Student: Which surface does this nanobody cover on its target, a CdiI immunity protein domain-containing protein from Micrococcales?
Target: MGERHGKSRPRREDPISYFGAAYFHQDYDLEASEPLGVVRNFAGSVNEETISSLRREIVRLLADAQDEDALAHRWINEADSYYDPRDDGISLRDWFESVVRVLDGRE
Starting binder: QVQLQESGGGLVQPGGSLRLSCAASGDVSRIKIMGWYRQSPGKQRELVATITSSGFTNHVYSVKGRFTISRENAKNAWYLQMNSLKPEDTGVYYCHATLRGKGSSWGQGTQVTVSS

Predicted structure:
């Protein structure tokens, strides 16, 4: 996408991949007792631009994804997340919606 | 497959500085994100800063402006420069690598004590 000069940072890691790899790594439960606690730690520790970028990409993913398998591929296989919400009986769509609510300050 | 070793911890007075080093060996090309974590007694381990293989950095608010994560590609080494240290910064500092295609590795930790 080079149509705008809105990009002010390197074009390497997308926000969802960074989020999954950095915060939901193999030992993610060392930072919080539940997965949404990890999201709250993220939201409380990074700058507003990082939060906004992640939120925007999640909203785009939810709008574009055709089914749960596409969402799971993005979160588990592409982002390298160690947290599969389905093990908790939570759909990937519901998980991502919950992440957005936390990023919006609504829990 | 990736081994990490921290060094540079120690005892320092408030306001002082330390530079932590994290040396990586093994399959270092797989490292996707390097991070520094710290753990104070009785608390959960917390992320302090990250740097991606592309050089993108993030620092948590409590250390922003005081700590700087960096890397030296030629030596497979990562650093955490810690300035204006406070007693609240006391803890064991760990480097941690996340790997492409999953996997992670921790160092053994280095103690930082900020006390008068």
């Amino acid at each position: 996408m080079g149509e705008r000069h809105g990009k002010s940072r390197p074009r390497r890691e997308d926000p969802i991949s960074y989020f999954g790899a950095a915060y939901f790594h193999q030992d993610y439960d060392l930072e919080a007792s539940e997965p949404l606690g990890v999201v709250r730690n993220f939201a409380g520790s990074v700058n507003e631009e990082t939060i906004s970028s992640l939120r925007r990409e999640i909203v785009r993913l939810l709008a574009d994804a055709q089914d749960e398998d596409a969402l799971a591929h993005r979160w588990i296989n592409e982002a390298d997340s160690y947290y599969d919400p389905r093990d908790d009986g939570i759909s990937l769509r519901d998980w991502f919606e919950s992440v957005v609510r936390v990023l919006d300050g609504r829990e | 497959q990736v081994q990490l070793q921290e060094s540079g911890g120690g005892l320092v007075q408030p306001g002082g500085s330390l530079r932590l080093s994290c040396a990586a060996s093994g399959d270092v090309s797989r490292i996707k994100i390097m991070g520094w974590y710290r753990q104070s007694p009785g608390k959960q381990r917390e992320l302090v800063a990250t740097i991606t293989s592309s050089g993108f950095t993030n620092h948590v608010y409590s250390v922003k402006g005081r700590f700087t994560i960096s890397r030296e590609n030629a030596k497979n080494a990562w650093y955490l420069q810690m300035n204006s240290l406070k007693p609240e910064d006391t803890g064991v500092y760990y480097c941690h690598a996340t790997l492409r295609g999953k996997g992670s590795s921790w160092g053994q930790g280095t103690q930082v004590t900020v006390s008068s």

Tutor: It covers the target's helical patch at Tyr18, Ala21, Ala22 and Tyr23, the loop from His25 to Asp27, and flanking sites around Glu13, Ser45 and Asp80. Numbering is sequential along each chain, not an antibody scheme. All structures and binding effects here are model predictions, so experiments might disagree.

Student: So if I introduce S53D/S54R/L99F, does binding go down?

Tutor: No, it is predicted to hold steady. In CDR2, the new Asp53 sits near target Glu13 and Arg54 near target Arg11, pairing like charges. Position 99 only grazes target Asp80 either way. The starting design remains the parent sequence.

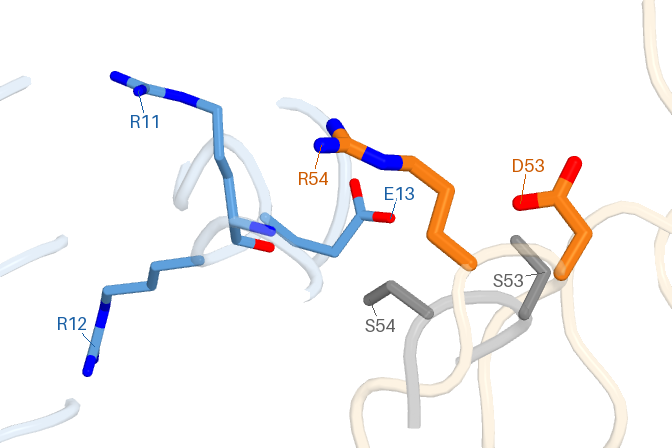
S53D and S54R near target Arg11, Arg12 and Glu13, with old side chains gray, new ones orange and target residues blue. Here and below, any dashes link polar atoms that lie close in one sampled model; the text follows the consensus of the predictions, so the two can differ.

Student: Tell me what S54D/R100W/S104N does to affinity.

Tutor: It raises predicted affinity, and all three mutations carry forward. In CDR3, Asn104 hydrogen-bonds to target Asp27, whereas serine reached Gln26. Asp54 brushes the target's arginine-rich stretch from Pro10 to Glu13, which may suit its charge, and Trp100 skims target Asp80 as arginine did. No single mutation can take the credit.

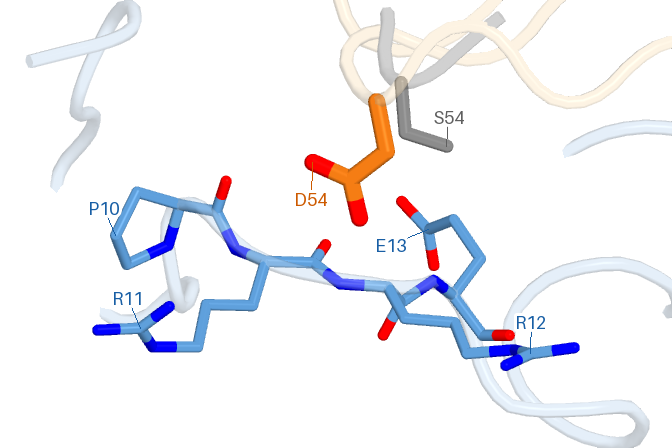
S54D beside target Pro10 through Glu13.

Student: Does R30T/T50Y/K102I weaken or strengthen binding?

Tutor: It sharply weakens predicted binding, leaving no reliable pose. Binder Arg30 has no steady contact to lose, but Thr50 hydrogen-bonds to target Tyr18, and Lys102 lies against target Ile76, Asp80 and Tyr82. Crowding the first site or removing charge from the second could be responsible.

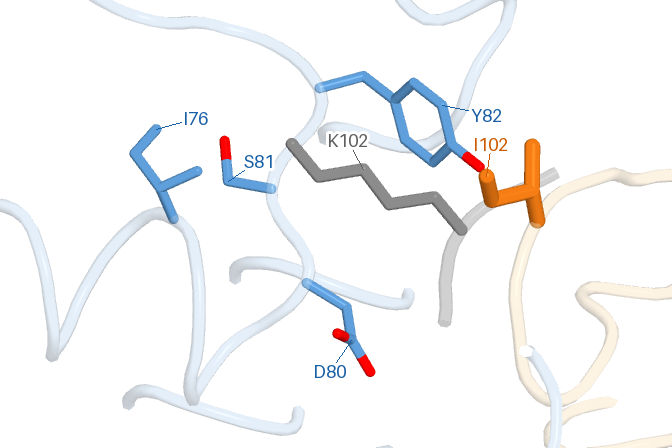
K102I with target Ile76, Asp80, Ser81 and Tyr82.

Student: Would R30Y/D54E strengthen the binder's grip?

Tutor: No, computed binding stays roughly where it is. The longer Glu54 reaches a salt bridge with target Arg12, and Tyr30 in CDR1 grazes target Glu3. An added salt bridge need not pay, so the parent sequence stands.

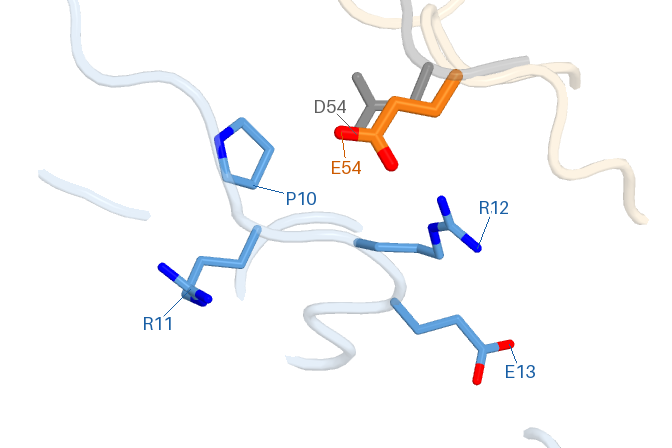
D54E beside target Pro10 through Glu13.

Student: Is the binder worse than the parent sequence after N104H?

Tutor: Yes, it is predicted to bind worse. Histidine rests against target Gln26 and Asp27, but trades asparagine's hydrogen bond to Asp27 for one to Gln26. Binder Thr50 also loses its packing on target Tyr18, so the ring may be nudging the binder out of place.

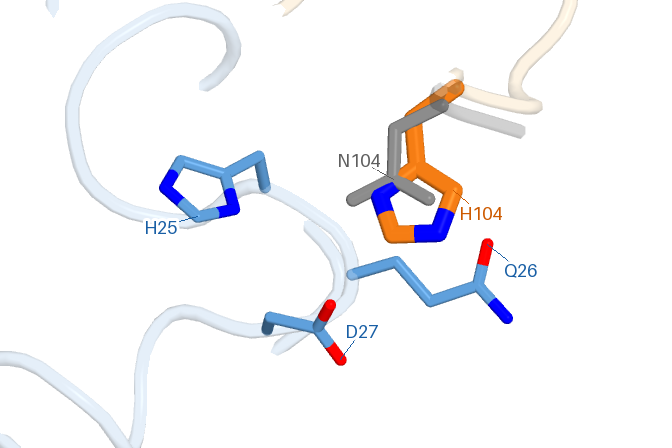
N104H with target His25, Gln26 and Asp27.

Student: Would swapping the parent sequence for the I33F candidate improve our hit?

Tutor: No, it is a predicted setback. Ile33 in CDR1 fits against target Tyr18, Ala21 and Ala22, while phenylalanine keeps only the alanines. Packing on target Glu13 and Ile76 disappears elsewhere, suggesting that the ring is too bulky here.

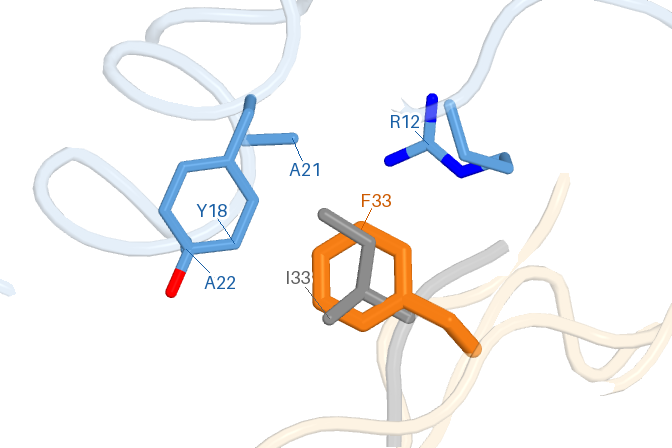
I33F with target Arg12, Tyr18, Ala21 and Ala22.

Student: If I introduce F56M/T98V, does binding drop?

Tutor: No, modelled binding goes up, making this the parent sequence. Binder Phe56 leans on target Arg12, whereas flexible Met56 settles against target Tyr18, a plausible hydrophobic match. Val98, like threonine, only brushes target Ala21 and His25. Other contacts come and go, so the cause is uncertain.

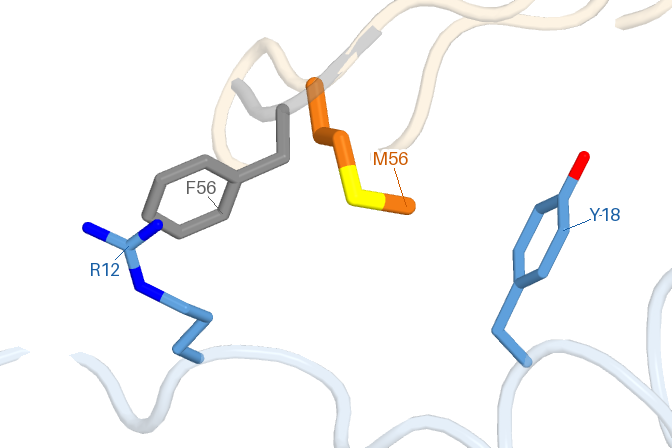
F56M with target Arg12 and Tyr18.

Student: What does D54S/N58Y/K102N do to affinity?

Tutor: It lowers predicted affinity greatly, and no dependable pose emerges. In the parent sequence, Asp54 makes only glancing contacts, Asn58 rests on target Tyr18 and Lys102 on target Tyr82. An oversized ring at 58 or a shortened, uncharged side chain at 102 could explain it.

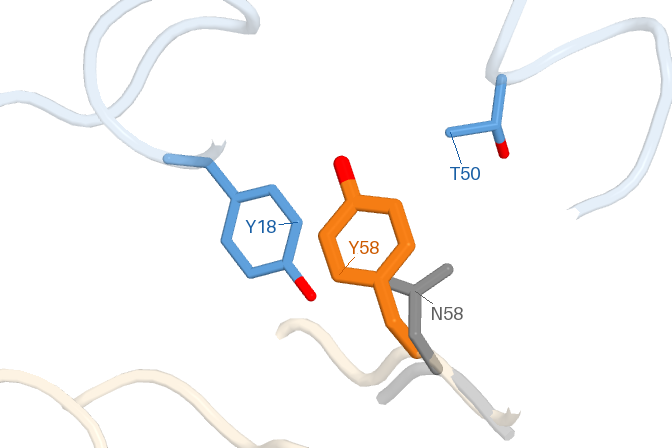
N58Y with target Tyr18 and Thr50.

Student: Does G101S weaken or strengthen binding?

Tutor: Neither; the prediction is steady. Neither glycine nor serine holds a lasting target contact at this CDR3 position here, and Gly101 stays.

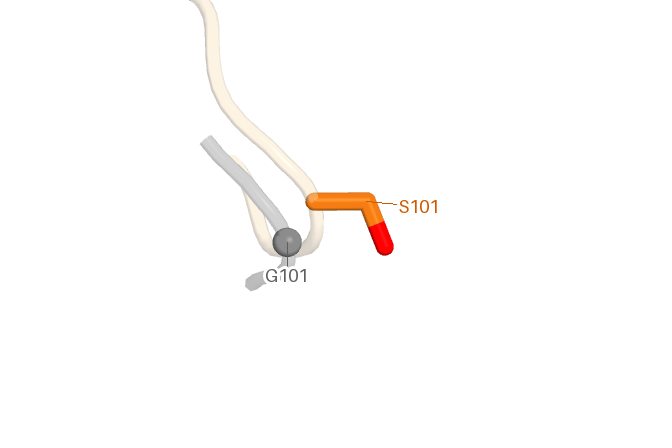
G101S, with no target residue near enough to draw.

Student: Would D54S/N58L/N104S tighten the grip?

Tutor: Yes, predicted binding strengthens, and this becomes the parent sequence. Leu58 keeps asparagine's contact with target Tyr18 and adds Val46, plausibly joining two hydrophobic surfaces. The restored Ser54 hydrogen-bonds to target Glu13, and Ser104 bonds to target Gln26 instead of Asp27. Binder Val98 now also packs against target Ala21. The credit belongs to the set.

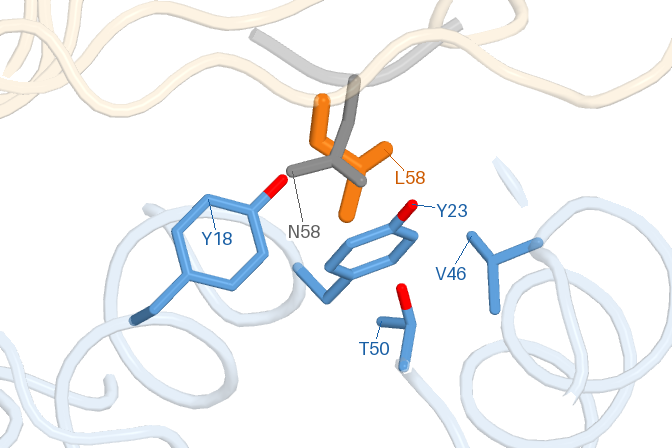
N58L among target Tyr18, Tyr23, Val46 and Thr50.

Student: Is it a worse binder after S53N/S54P/L58F?

Tutor: Yes, far worse in the predictions. Binder Ser53 and Ser54 both hydrogen-bond to target Glu13. Asn53 loses contact, and Pro54, lacking both a hydroxyl and a backbone NH, merely rests against it. Phe58 keeps target Tyr18 but loses Val46.

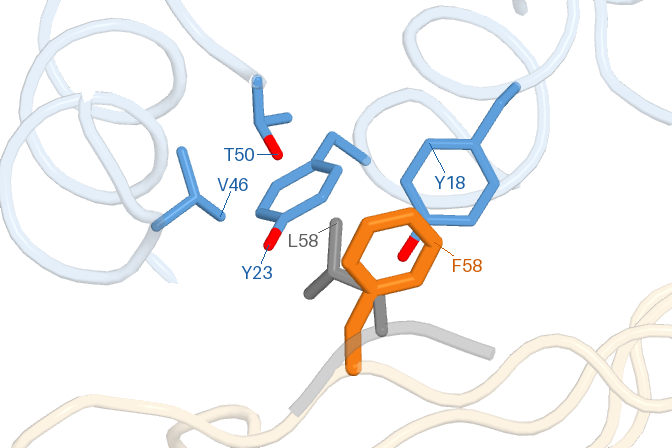
L58F among target Tyr18, Tyr23, Val46 and Thr50.

Student: Would switching to T52D/H96E improve our hit?

Tutor: No, it is a large predicted setback, without a trustworthy pose. Binder Thr52 hydrogen-bonds to target Glu13 and touches Tyr18, while binder His96 lies against target His25. Aspartate might repel Glu13, and glutamate gives up the ring at 96.

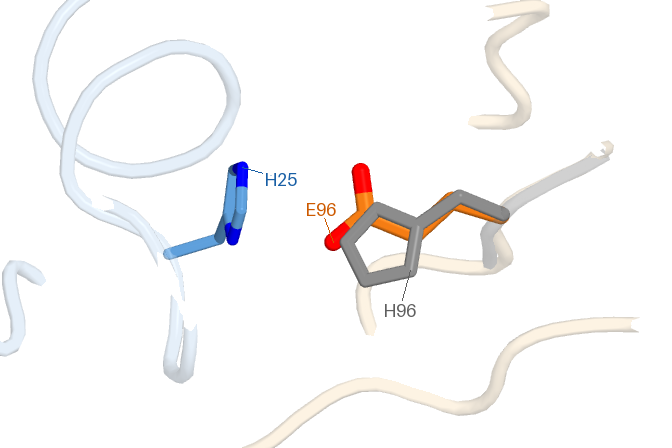
H96E near target His25, with the candidate laid onto the parent sequence's pose.

Student: So with K32N/G101H, does binding go down?

Tutor: No, it is expected to hold steady. Asn32 loses lysine's salt bridge to target Asp80 and only grazes Ala21. His101 bonds to that aspartate through its backbone, as glycine now does. The contacts don't explain why losing the bridge costs so little. The parent sequence stays.

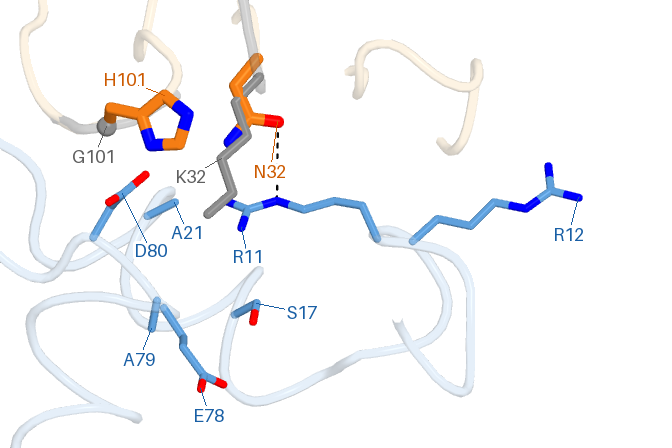
K32N and G101H near target Arg11, Ala21 and Asp80.

Student: Tell me what S54D/W100Y does to affinity.

Tutor: It leaves predicted affinity about unchanged, and neither mutation is kept. Asp54 gives up serine's hydrogen bonds to target Glu13, and Tyr100 loses the packing that tryptophan now makes on target Arg11. Those contacts appear dispensable here.

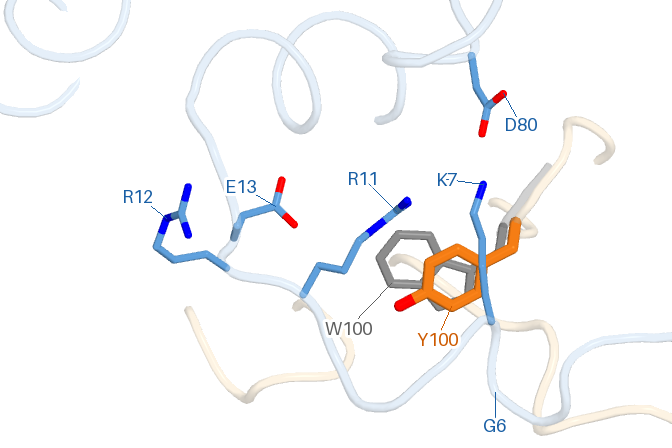
W100Y near target Arg11, Arg12, Glu13 and Asp80.

Student: Does T50V/S54L/G101N weaken or strengthen binding?

Tutor: It weakens computed binding greatly. Val50 resembles threonine in shape but lacks the hydroxyl that bonds to target Tyr18, and loses contact. Leu54 replaces hydrogen bonds to target Glu13 with packing, while Asn101 adds a bond to target Arg9. Since the previous candidate tolerates losing the bonds at 54, I suspect position 50, though it isn't isolated.

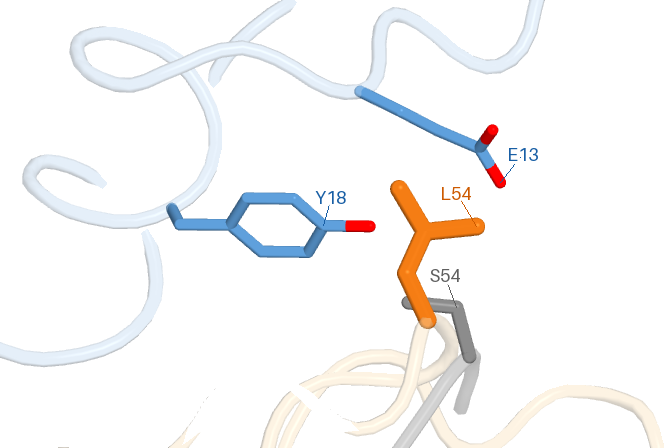
S54L with target Glu13 and Tyr18.

Student: Would K32N/T52H/H96N strengthen the grip?

Tutor: No, the predicted grip is much weaker, with no credible pose. K32N is tolerated in an earlier combination, so suspicion falls on replacing binder Thr52, beside target Glu13 and Tyr18, or binder His96, against target His25.

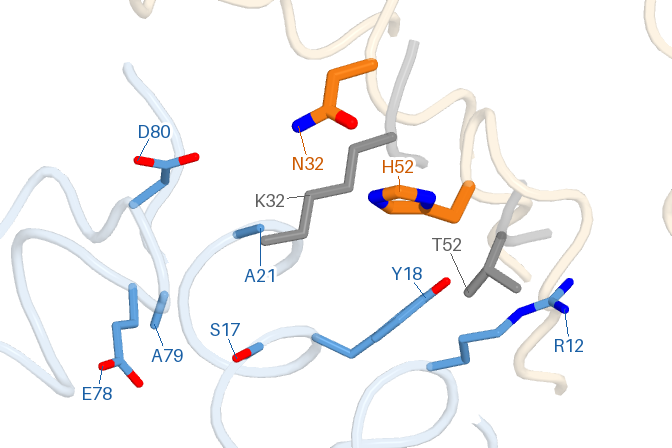
K32N and T52H near target Tyr18, Ala21 and Asp80.

Student: Is the binder worse after K32R?

Tutor: No, it is predicted to bind better, and becomes the parent sequence. Arginine keeps lysine's packing on target Ala21 and salt bridge to Asp80, then adds a bridge to Glu13 and a hydrogen bond to the Glu78 backbone. Its broad guanidinium group probably helps by serving several partners at once.

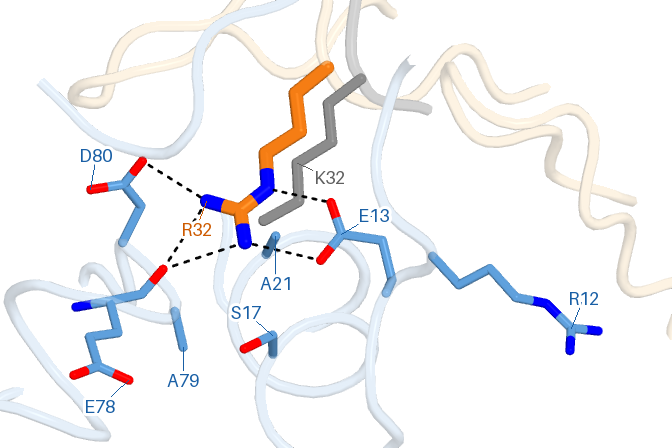
K32R with target Glu13, Ala21, Glu78 and Asp80.

Student: Would moving to S29T/R30N/T50L improve our hit?

Tutor: No, it is a major predicted setback. Thr29 newly grazes target Arg11 and Asn30 hydrogen-bonds to it. But Leu50 loses threonine's bond and packing with target Tyr18, only skimming Ala22, and binder Ile33 slips off Tyr18 too. Disturbing that tyrosine's surroundings likely outweighs the peripheral gains.

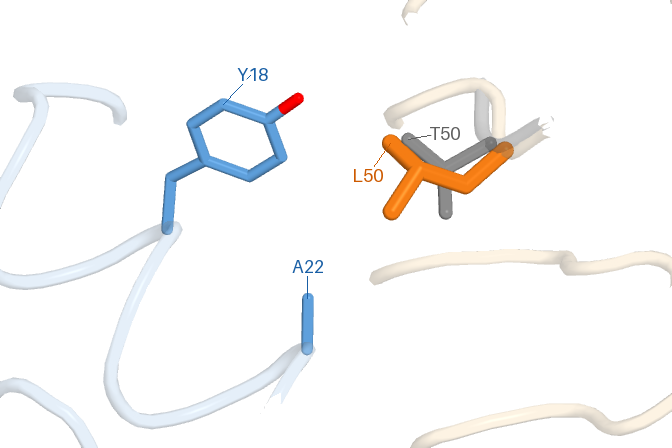
T50L with target Tyr18 and Ala22.

Student: Which design comes out best overall?

Tutor: The K32R candidate, which differs from the start by K32R/F56M/N58L/T98V/R100W. Its predicted binding is far better, with a confidently modelled interface.
Final binder: QVQLQESGGGLVQPGGSLRLSCAASGDVSRIRIMGWYRQSPGKQRELVATITSSGMTLHVYSVKGRFTISRENAKNAWYLQMNSLKPEDTGVYYCHAVLWGKGSSWGQGTQVTVSS

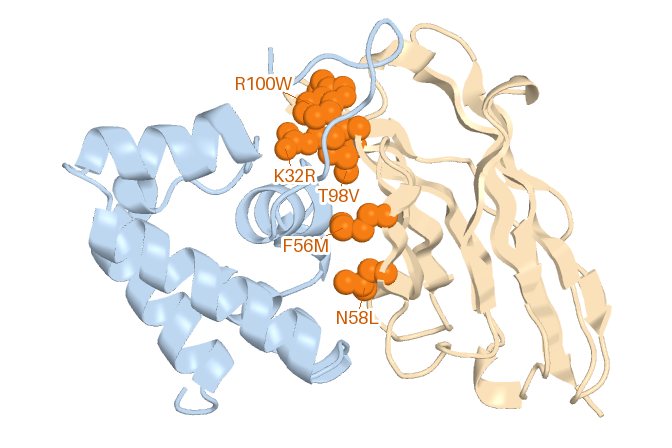
The final complex, with the target pale blue, the binder pale orange and side chains that differ from the start as orange spheres.

Student: What does this target want from a binder?

Tutor: The predictions favor surrounding target Tyr18 with moderately sized side chains: binder Ile33, Met56 and Leu58 for packing, Thr50 for a hydrogen bond, and Thr52 alongside. They favor arginine at binder position 32, spanning target Glu13 and Asp80.

In CDR3, they favor keeping His96 against target His25, Lys102 against Asp80 and Tyr82, and a small polar residue at 104. Framework Tyr37, Tyr61 and Trp106 supply hydrogen bonds to target His25, Ser45 and Asp27, though none is varied here. Binder positions 54, 100 and 101 accept several side chains.

The predictions argue against phenylalanine at binder position 33 and histidine at 104. They also discourage aromatic rings at 58 and replacing Thr50, Thr52, His96 or Lys102, although that evidence comes only from combined mutations.